# Designing an antibody Fv against larval cuticle protein 4

The target is larval cuticle protein 4 from Drosophila melanogaster: NENPEVKELVNDVQADGFVSKLVLDNGSAASATGDVHGNIDGVFEWVSPEGEHVRVSYKADENGYQPQSDLLPTPPPIPEAILKAIAYIQAHPSKE

The starting Fv, numbered sequentially along each chain: VH: QVQLQESGGGLVNLGGSMTLSCVASGFFFDFYRLSWVRQTPEKTLELVAAIGIAGARTYYPDTLKGRVTISRDNAKKTLYLQMSSLNFEDTALYYCARDDNELEGMAYWGQGTTVTVSS VL: DIELTQSPPSLPVSLGDQVSISCRSSQSLVASSGKTLLHWYLQKPGQSPKLVIYKVSNRFSGVPDRFSGSGSGTDFTLKISRVAAEDLGLYFCSQSKNALPTFGSGTKLEIK

Predicted complex (target, then binder):
Amino acid sequence: NENPEVKELVNDVQADGFVSKLVLDNGSAASATGDVHGNIDGVFEWVSPEGEHVRVSYKADENGYQPQSDLLPTPPPIPEAILKAIAYIQAHPSKE
Amino acid sequence: QVQLQESGGGLVNLGGSMTLSCVASGFFFDFYRLSWVRQTPEKTLELVAAIGIAGARTYYPDTLKGRVTISRDNAKKTLYLQMSSLNFEDTALYYCARDDNELEGMAYWGQGTTVTVSS
Amino acid sequence: DIELTQSPPSLPVSLGDQVSISCRSSQSLVASSGKTLLHWYLQKPGQSPKLVIYKVSNRFSGVPDRFSGSGSGTDFTLKISRVAAEDLGLYFCSQSKNALPTFGSGTKLEIK
Repeated sequence: NENPEVKELVNDVQADGFVSKLVLDNGSAASATGDVHGNIDGVFEWVSPEGEHVRVSYKADENGYQPQSDLLPTPPPIPEAILKAIAYIQAHPSKE
Repeated sequence: QVQLQESGGGLVNLGGSMTLSCVASGFFFDFYRLSWVRQTPEKTLELVAAIGIAGARTYYPDTLKGRVTISRDNAKKTLYLQMSSLNFEDTALYYCARDDNELEGMAYWGQGTTVTVSS
Repeated sequence: DIELTQSPPSLPVSLGDQVSISCRSSQSLVASSGKTLLHWYLQKPGQSPKLVIYKVSNRFSGVPDRFSGSGSGTDFTLKISRVAAEDLGLYFCSQSKNALPTFGSGTKLEIK
């Protein structure tokens, strides 16, 4: 299926930060954690058609989105739903 | 600090079943890939099962499919391994391990729990 | 599965020696990201495995600079330039390119 559907979307906000996750029906997933100071750690995970386990991690803070140095110039495409989850997480920081 | 504590090992009869537990602390539990790795009496390390970030996908070696199940309980921050139809080859020290997402490998390991299969 | 072959299985040494441990993979460990997903662990007697080197040549936090890793594609080497007592134990290479990580058979570093 070229257009996987969202299986689970969770945003769990607590006094000391948040945890959010997105799970697609093909087993692809994104997750992020954040603290009360606006620092975010994120990860995306999927399995390529060749069976390779693909992981992309990132960090975001007051200086913006900062992908990890292990990203290729031409990484595998990131599913649109995962991109939407990243945008949602970045738009909903902790109030404290 | 990251802590992983396995339990539930012990003596079990040939053909029996058991469940191992790994209680985690010091990190956001659902954010990381988690694995069960066993060490045989010959000191060989083998992956038994893994569960991906967010619990999205589980992974098993072909030789163990059908008789092992990995699961997690986010409320209790506990990882489980259920094993059935136990045989002598399952005698081992069982570790739970957590990946580091940037390093893409198992950076943190528990102390292990021993399973001994007897007749 | 990706098979990892370590040699030698046992490596008797004197303290202060320089030693090398070899790991060969049945398949390339170069991921689509361009990173090579080969790691080295040390298991000291009575302890769980601890990460020493990740992604071929990167030392994990707290690992002394006498440890170094090298290699490409399918052939990898862990080198210890001056073996100390705390370096003795069982060394494993491991790959994480596939969803099912695998481990080498181990190399025991022990006093002659």

All structures and binding effects here are model predictions, not experimental findings.

## 1. VH D30N + VL G34F

Does VH D30N + VL G34F help or hurt binding relative to the baseline, the best design so far?

Result: It is predicted to hurt badly. Neither original residue holds a steady target contact, and the variant has no reliable pose, so contacts leave the loss unexplained. The starting design remains the baseline.

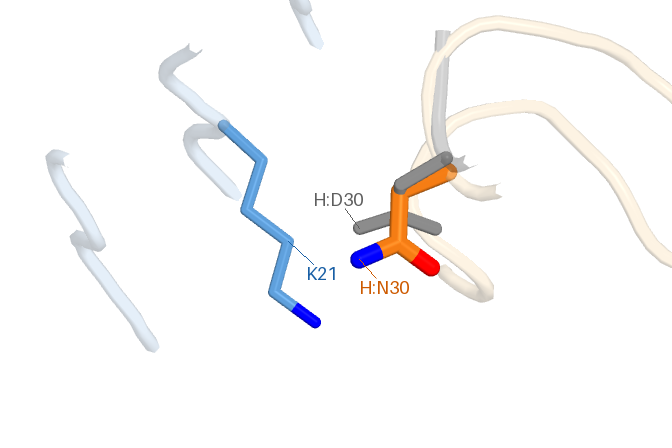
VH D30N near target K21, with the old side chain gray, the new one orange and target residues blue. Only one of the repeated predictions is pictured each time, with dashes for its possible hydrogen bonds; the text goes by what most predictions agree on, which may be fewer bonds.

## 2. VH F31L + VH A56V + VL N98E

Is this variant a better binder than the baseline?

Result: No, it is predicted to be poorer. In the baseline, VH F31 lies against target S31, A32 and D41 through V43, while VH A56 meets target V23. Reshaping either contact may be costly, but the variant's placement is uncertain and no swap can be singled out.

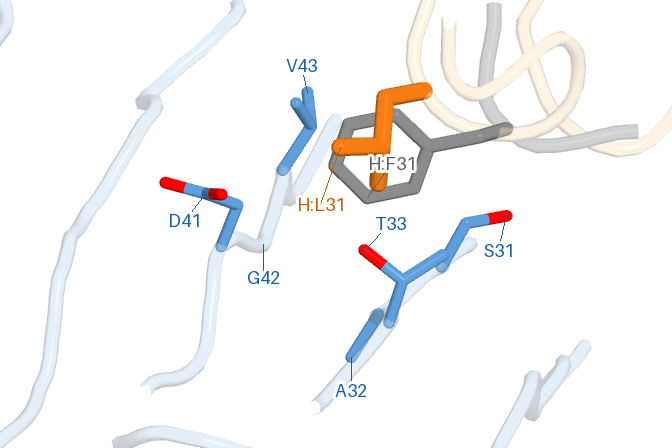
VH F31L beside target S31, A32 and V43.

## 3. VH F28N + VH A54L + VL K35E

How do these swaps affect the favourability of binding?

Result: Predicted favourability is about unchanged, so the baseline stays. VH L54 keeps alanine's contact with target K21 and adds V23. However, VH N28 only grazes target T33, where phenylalanine covered V19 and T33, and VL E35 loses lysine's contact with target D70. Gains and losses may cancel.

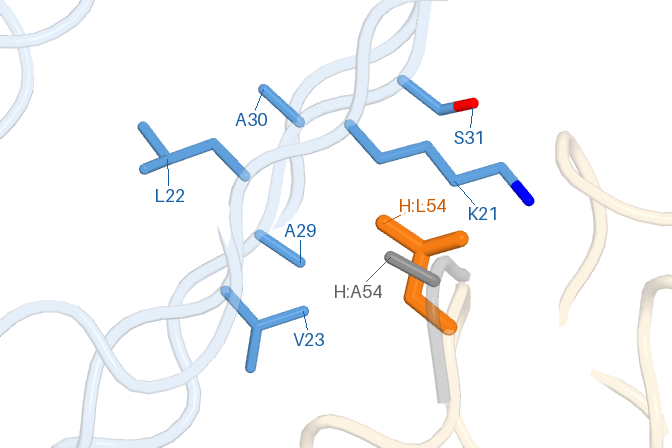
VH A54L beside target K21, V23 and S31.

## 4. VH G52Y

If the baseline acquires VH G52Y, which way does binding move?

Result: Downward, by prediction. The CDR-H2 glycine only brushes target E45, and the tyrosine variant has no dependable pose. The ring may be hard to accommodate among this baseline's other residues.

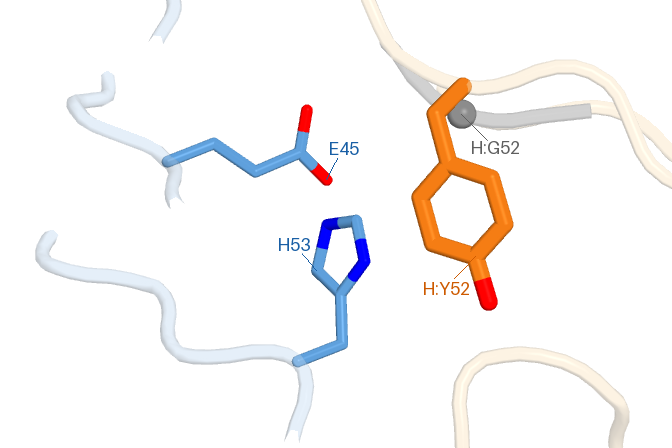
VH G52Y near target E45 and H53.

## 5. VH F31D + VH I53R

How does this variant stack up against the baseline?

Result: Far behind in predicted binding. VH I53 rests on target A29, A30 and V43 through E45, adjoining the patch under VH F31. No convincing pose emerges, plausibly because both swaps put charge against a largely uncharged strand surface.

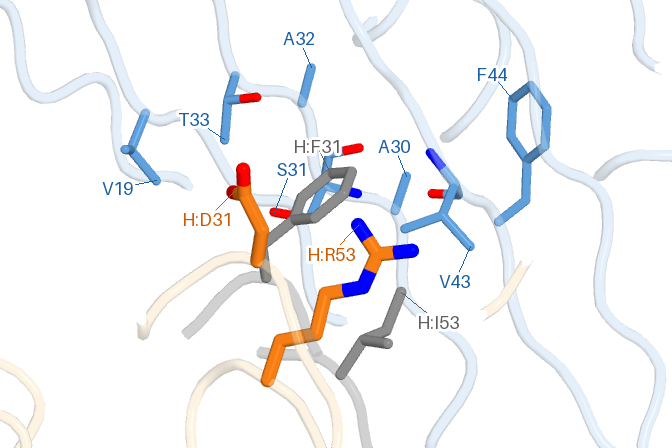
VH I53R + VH F31D, laid onto the earlier design's pose, near target A30, A32 and V43.

## 6. VH D99T

Does VH D99T disrupt association with the target?

Result: Yes, severely, in the prediction. VH D99 in CDR-H3 forms a salt bridge with target R55, which neutral threonine cannot replace. The variant has no reliable pose, suggesting that this charge pair anchors the interface.

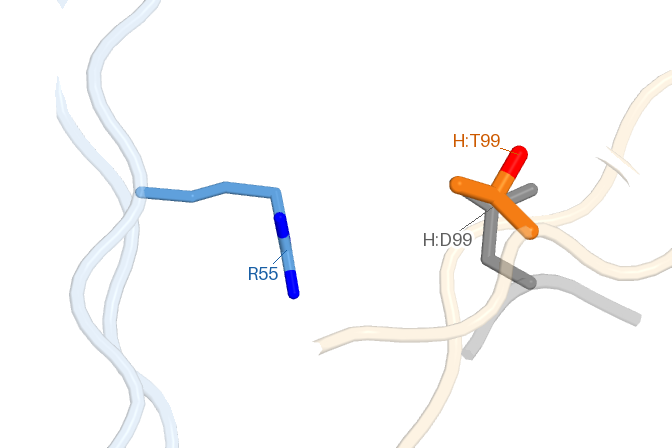
VH D99T beside target R55.

## 7. VL S96R

Does VL S96R help or hurt binding?

Result: It is predicted to hurt greatly. The CDR-L3 serine has no steady target contact, and the variant cannot be placed with confidence. A long, positive arginine might crowd neighbouring loops or repel target R55.

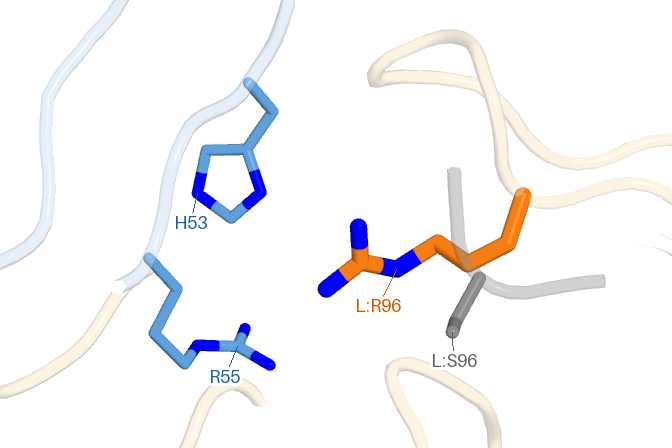
VL S96R near target H53 and R55.

## 8. VH G52K

Is the VH G52K variant a better binder than the baseline?

Result: No, it is predicted to be much poorer. Lysine could in principle pair with target E45, which glycine scarcely reaches, but no credible pose appears. An opposite charge nearby seems insufficient to make this site suit lysine.

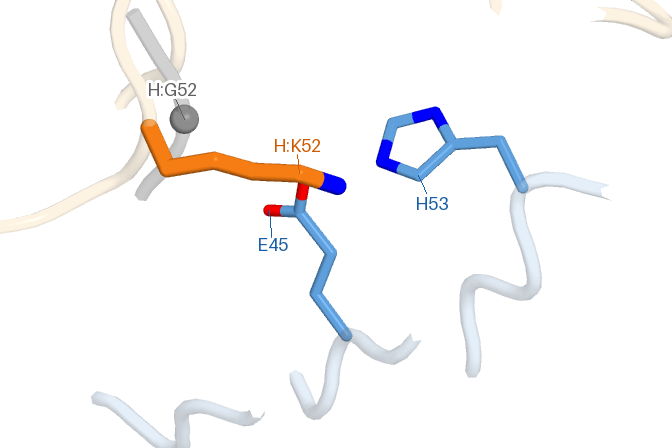
VH G52K, laid onto the earlier design's pose, near target E45 and H53.

## 9. VH A54L + VL S33N + VL N98T

What happens to the favourability of binding with these swaps?

Result: Predicted favourability goes up, and this variant becomes the baseline. VH L54 extends from target K21 to V23 and S31, probably covering the strand face better than alanine. VL N33 gives up serine's contact with target L72, and VL T98 brushes target H53.

Elsewhere, target D70 loses both its salt bridge with VL K55 and its like-charge encounter with VH E104. VH A54L also appeared in the level variant 3, so it cannot take sole credit.

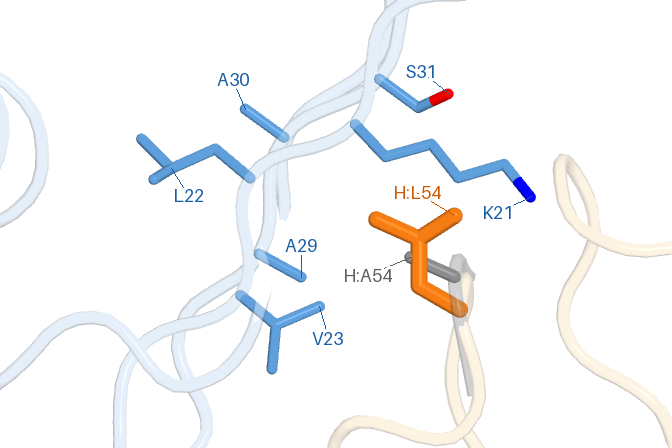
VH A54L against target K21, V23 and S31.

## 10. VL A31M

Where does binding move if the baseline gains VL A31M?

Result: Upward, by prediction, and the swap is kept. Alanine in CDR-L1 hardly reaches target E52, whereas methionine lies against it, and VL K97 gains contact with it too. The longer, flexible side chain probably fills spare space along the glutamate's carbon stem.

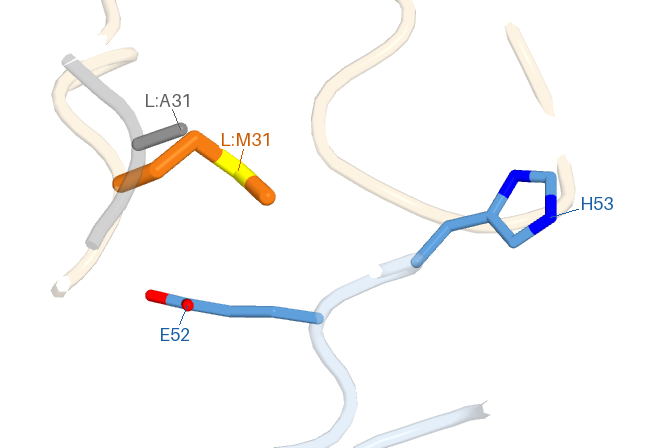
VL A31M beside target E52 and H53.

## 11. VH F31M + VH G52Y

How does this pair compare with the baseline?

Result: It is ahead in predicted binding and becomes the baseline. VH M31 retains only target S31 from phenylalanine's broad patch. VH Y52 settles against target E45, while VH R33 shifts away from target H53 to contact R55 and form a salt bridge with E45.

VH G52Y alone lost in variant 4, so context matters. Methionine may permit the rearrangement, though swaps retained since then could also contribute.

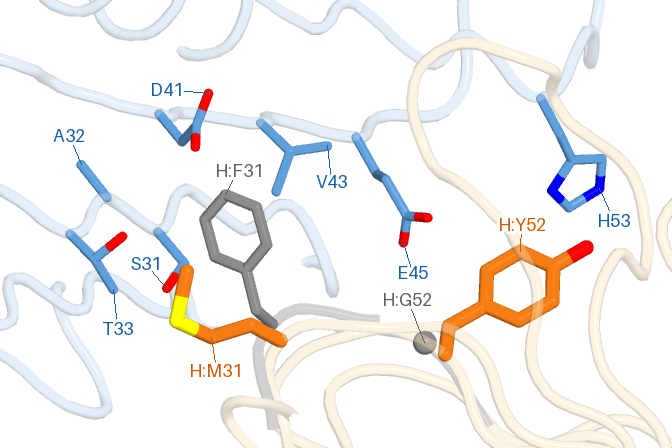
VH F31M + VH G52Y near target S31, V43 and E45.

## 12. VH Y52R + VH Y59F

Does this pair disrupt association?

Result: Yes, predicted association weakens, and the baseline stands. VH R52 leaves target E45 and hydrogen-bonds to target H53, while VH F59, lacking a hydroxyl, loses its own bond to that histidine. Backbone-directed hydrogen bonds from VH I53 to target E45 and VH R57 to target N26 also vanish, suggesting CDR-H2 sits less well.

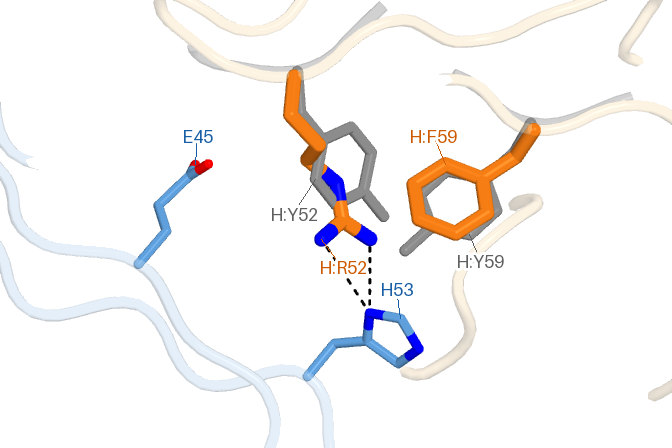
VH Y52R + VH Y59F near target E45 and H53.

## 13. VH R33W + VH Y52N + VH E102N

Do these swaps help or hurt binding?

Result: They are predicted to hurt badly, leaving no trustworthy pose. Tryptophan cannot keep VH R33's salt bridge to target E45, and asparagine lacks the ring VH Y52 lays against it. These seem likelier causes than losing VH E102, which only skims target S57 and K59.

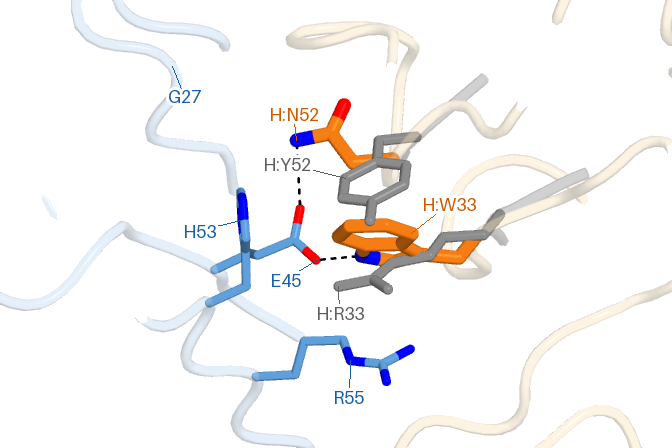
VH R33W + VH Y52N near target E45, H53 and R55.

## 14. VH R33S + VH E104L

Is this variant a better binder than the baseline?

Result: No, it is predicted to be far poorer. VH S33 offers target E45 a hydrogen bond in place of a salt bridge. VH L104 scarcely meets target R55, where glutamate made firm contact, and VH Y59 loses target H53. Weaker charge complementarity is a plausible cause.

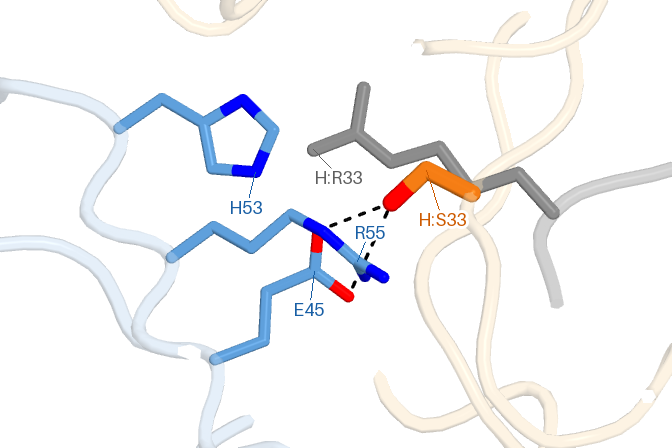
VH R33S near target E45, H53 and R55.

## 15. VH F28L + VH L54N + VL S32D

How is the favourability of binding affected here?

Result: Predicted favourability falls sharply, with no reliable pose. VH F28 loses the ring that meets target T33, and VH L54 turns polar beside target V23. VL S32, which hydrogen-bonds to target E52, becomes an acid that could repel it. Any of these may contribute.

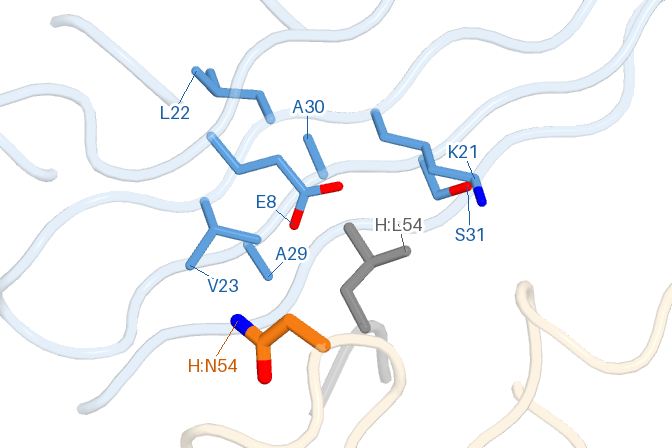
VH L54N, laid onto the earlier design's pose, near target K21, V23 and S31.

## 16. VH L54F + VH A56I + VL S32Y

Which way would these swaps move binding?

Result: Steeply downward, by prediction. All add bulk at existing contacts: VH L54 on target K21, V23 and S31, VH A56 on target G27, and VL S32 on target E52. Crowding is plausible, but the variant's pose is too uncertain to locate it.

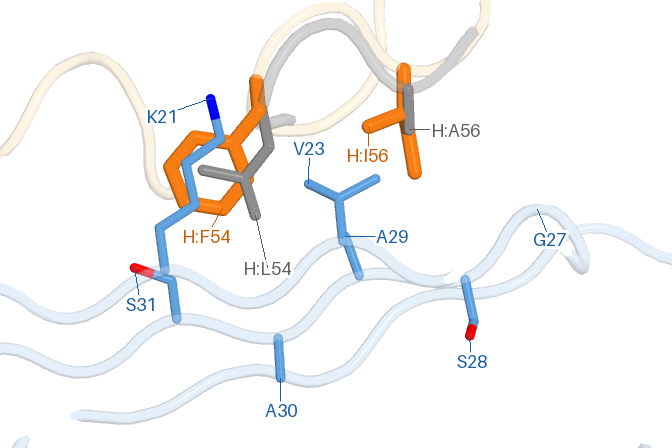
VH L54F + VH A56I near target K21, V23 and G27.

## 17. VH G105P

How does VH G105P stack up against the baseline?

Result: Far behind in predicted binding. Losing glycine's faint contact with target R55 hardly explains this. Proline restricts the backbone and may distort CDR-H3, which holds that arginine.

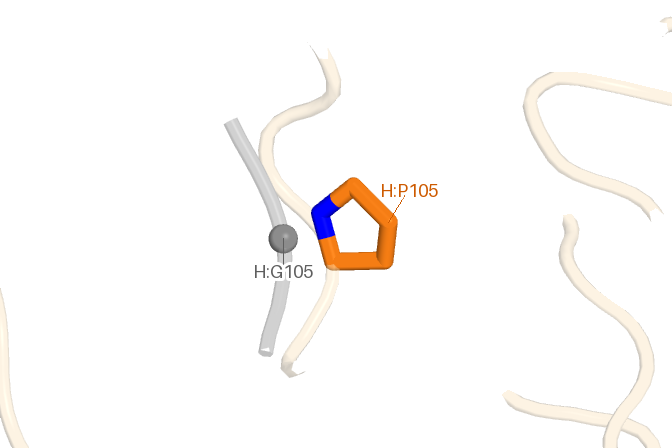
VH G105P, with no target residue close enough to be drawn.

## 18. VH Y52V + VH G105Y

Does this pair disrupt association?

Result: Yes, predicted association suffers greatly, and no dependable pose remains. Valine removes the ring against target E45, while tyrosine adds bulk where VH G105 just reaches target R55. Either could be responsible, so the baseline stays.

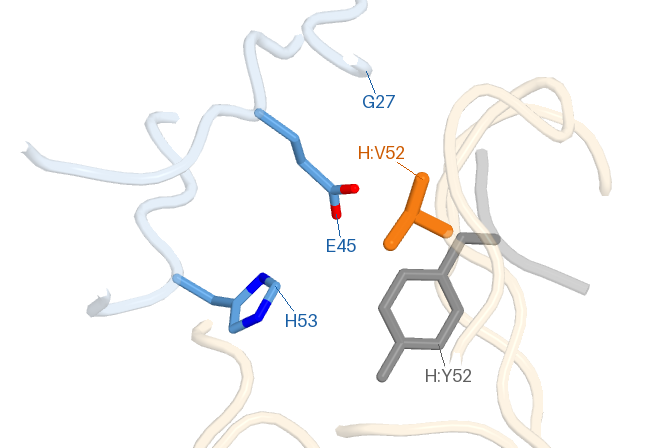
VH Y52V near target G27, E45 and H53.

## What the target wants

The best design is variant 11, carrying VH F31M + VH G52Y + VH A54L + VL A31M + VL S33N + VL N98T. It is predicted to bind far better than the start, with moderate confidence in its interface.

Its sequence: VH: QVQLQESGGGLVNLGGSMTLSCVASGFFFDMYRLSWVRQTPEKTLELVAAIYILGARTYYPDTLKGRVTISRDNAKKTLYLQMSSLNFEDTALYYCARDDNELEGMAYWGQGTTVTVSS VL: DIELTQSPPSLPVSLGDQVSISCRSSQSLVMSNGKTLLHWYLQKPGQSPKLVIYKVSNRFSGVPDRFSGSGSGTDFTLKISRVAAEDLGLYFCSQSKTALPTFGSGTKLEIK

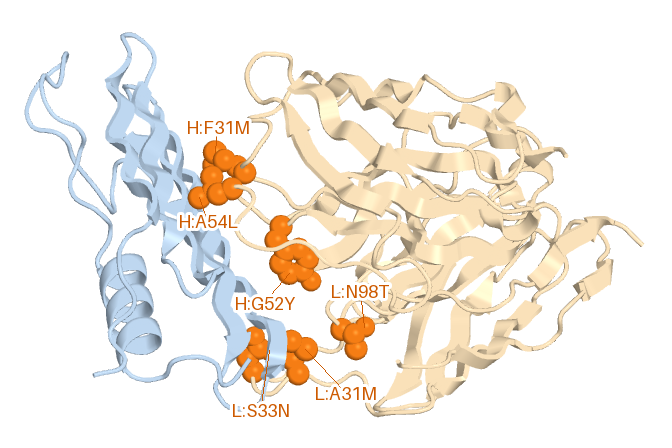
The final complex, with the target pale blue, the binder pale orange and side chains that differ from the start as orange spheres.

The predictions favor nonpolar side chains on the target's strand face: VH I53 against target A29 and V43, VH L54 against K21 and V23, and VH M31 against S31. VH A56 stays small beside target G27.

They also favor matched charges, with VH D99 paired to target R55, VH R33 to target E45 and, in the final model, VH D30 to target K21. Tyrosine suits VH position 52 in this context, and VH Y59 hydrogen-bonds to target H53. Target E52 takes packing from VL M31 and hydrogen bonds from the small VL S32.

The predictions argue against losing VH D99's charge, placing positive residues at VH position 52 or VL position 96, and replacing VH G105 with proline. Replacing VH R33, adding charge at VH positions 31 and 53, and enlarging VH A56 or VL S32 also look unfavourable, though these were tested only alongside other swaps.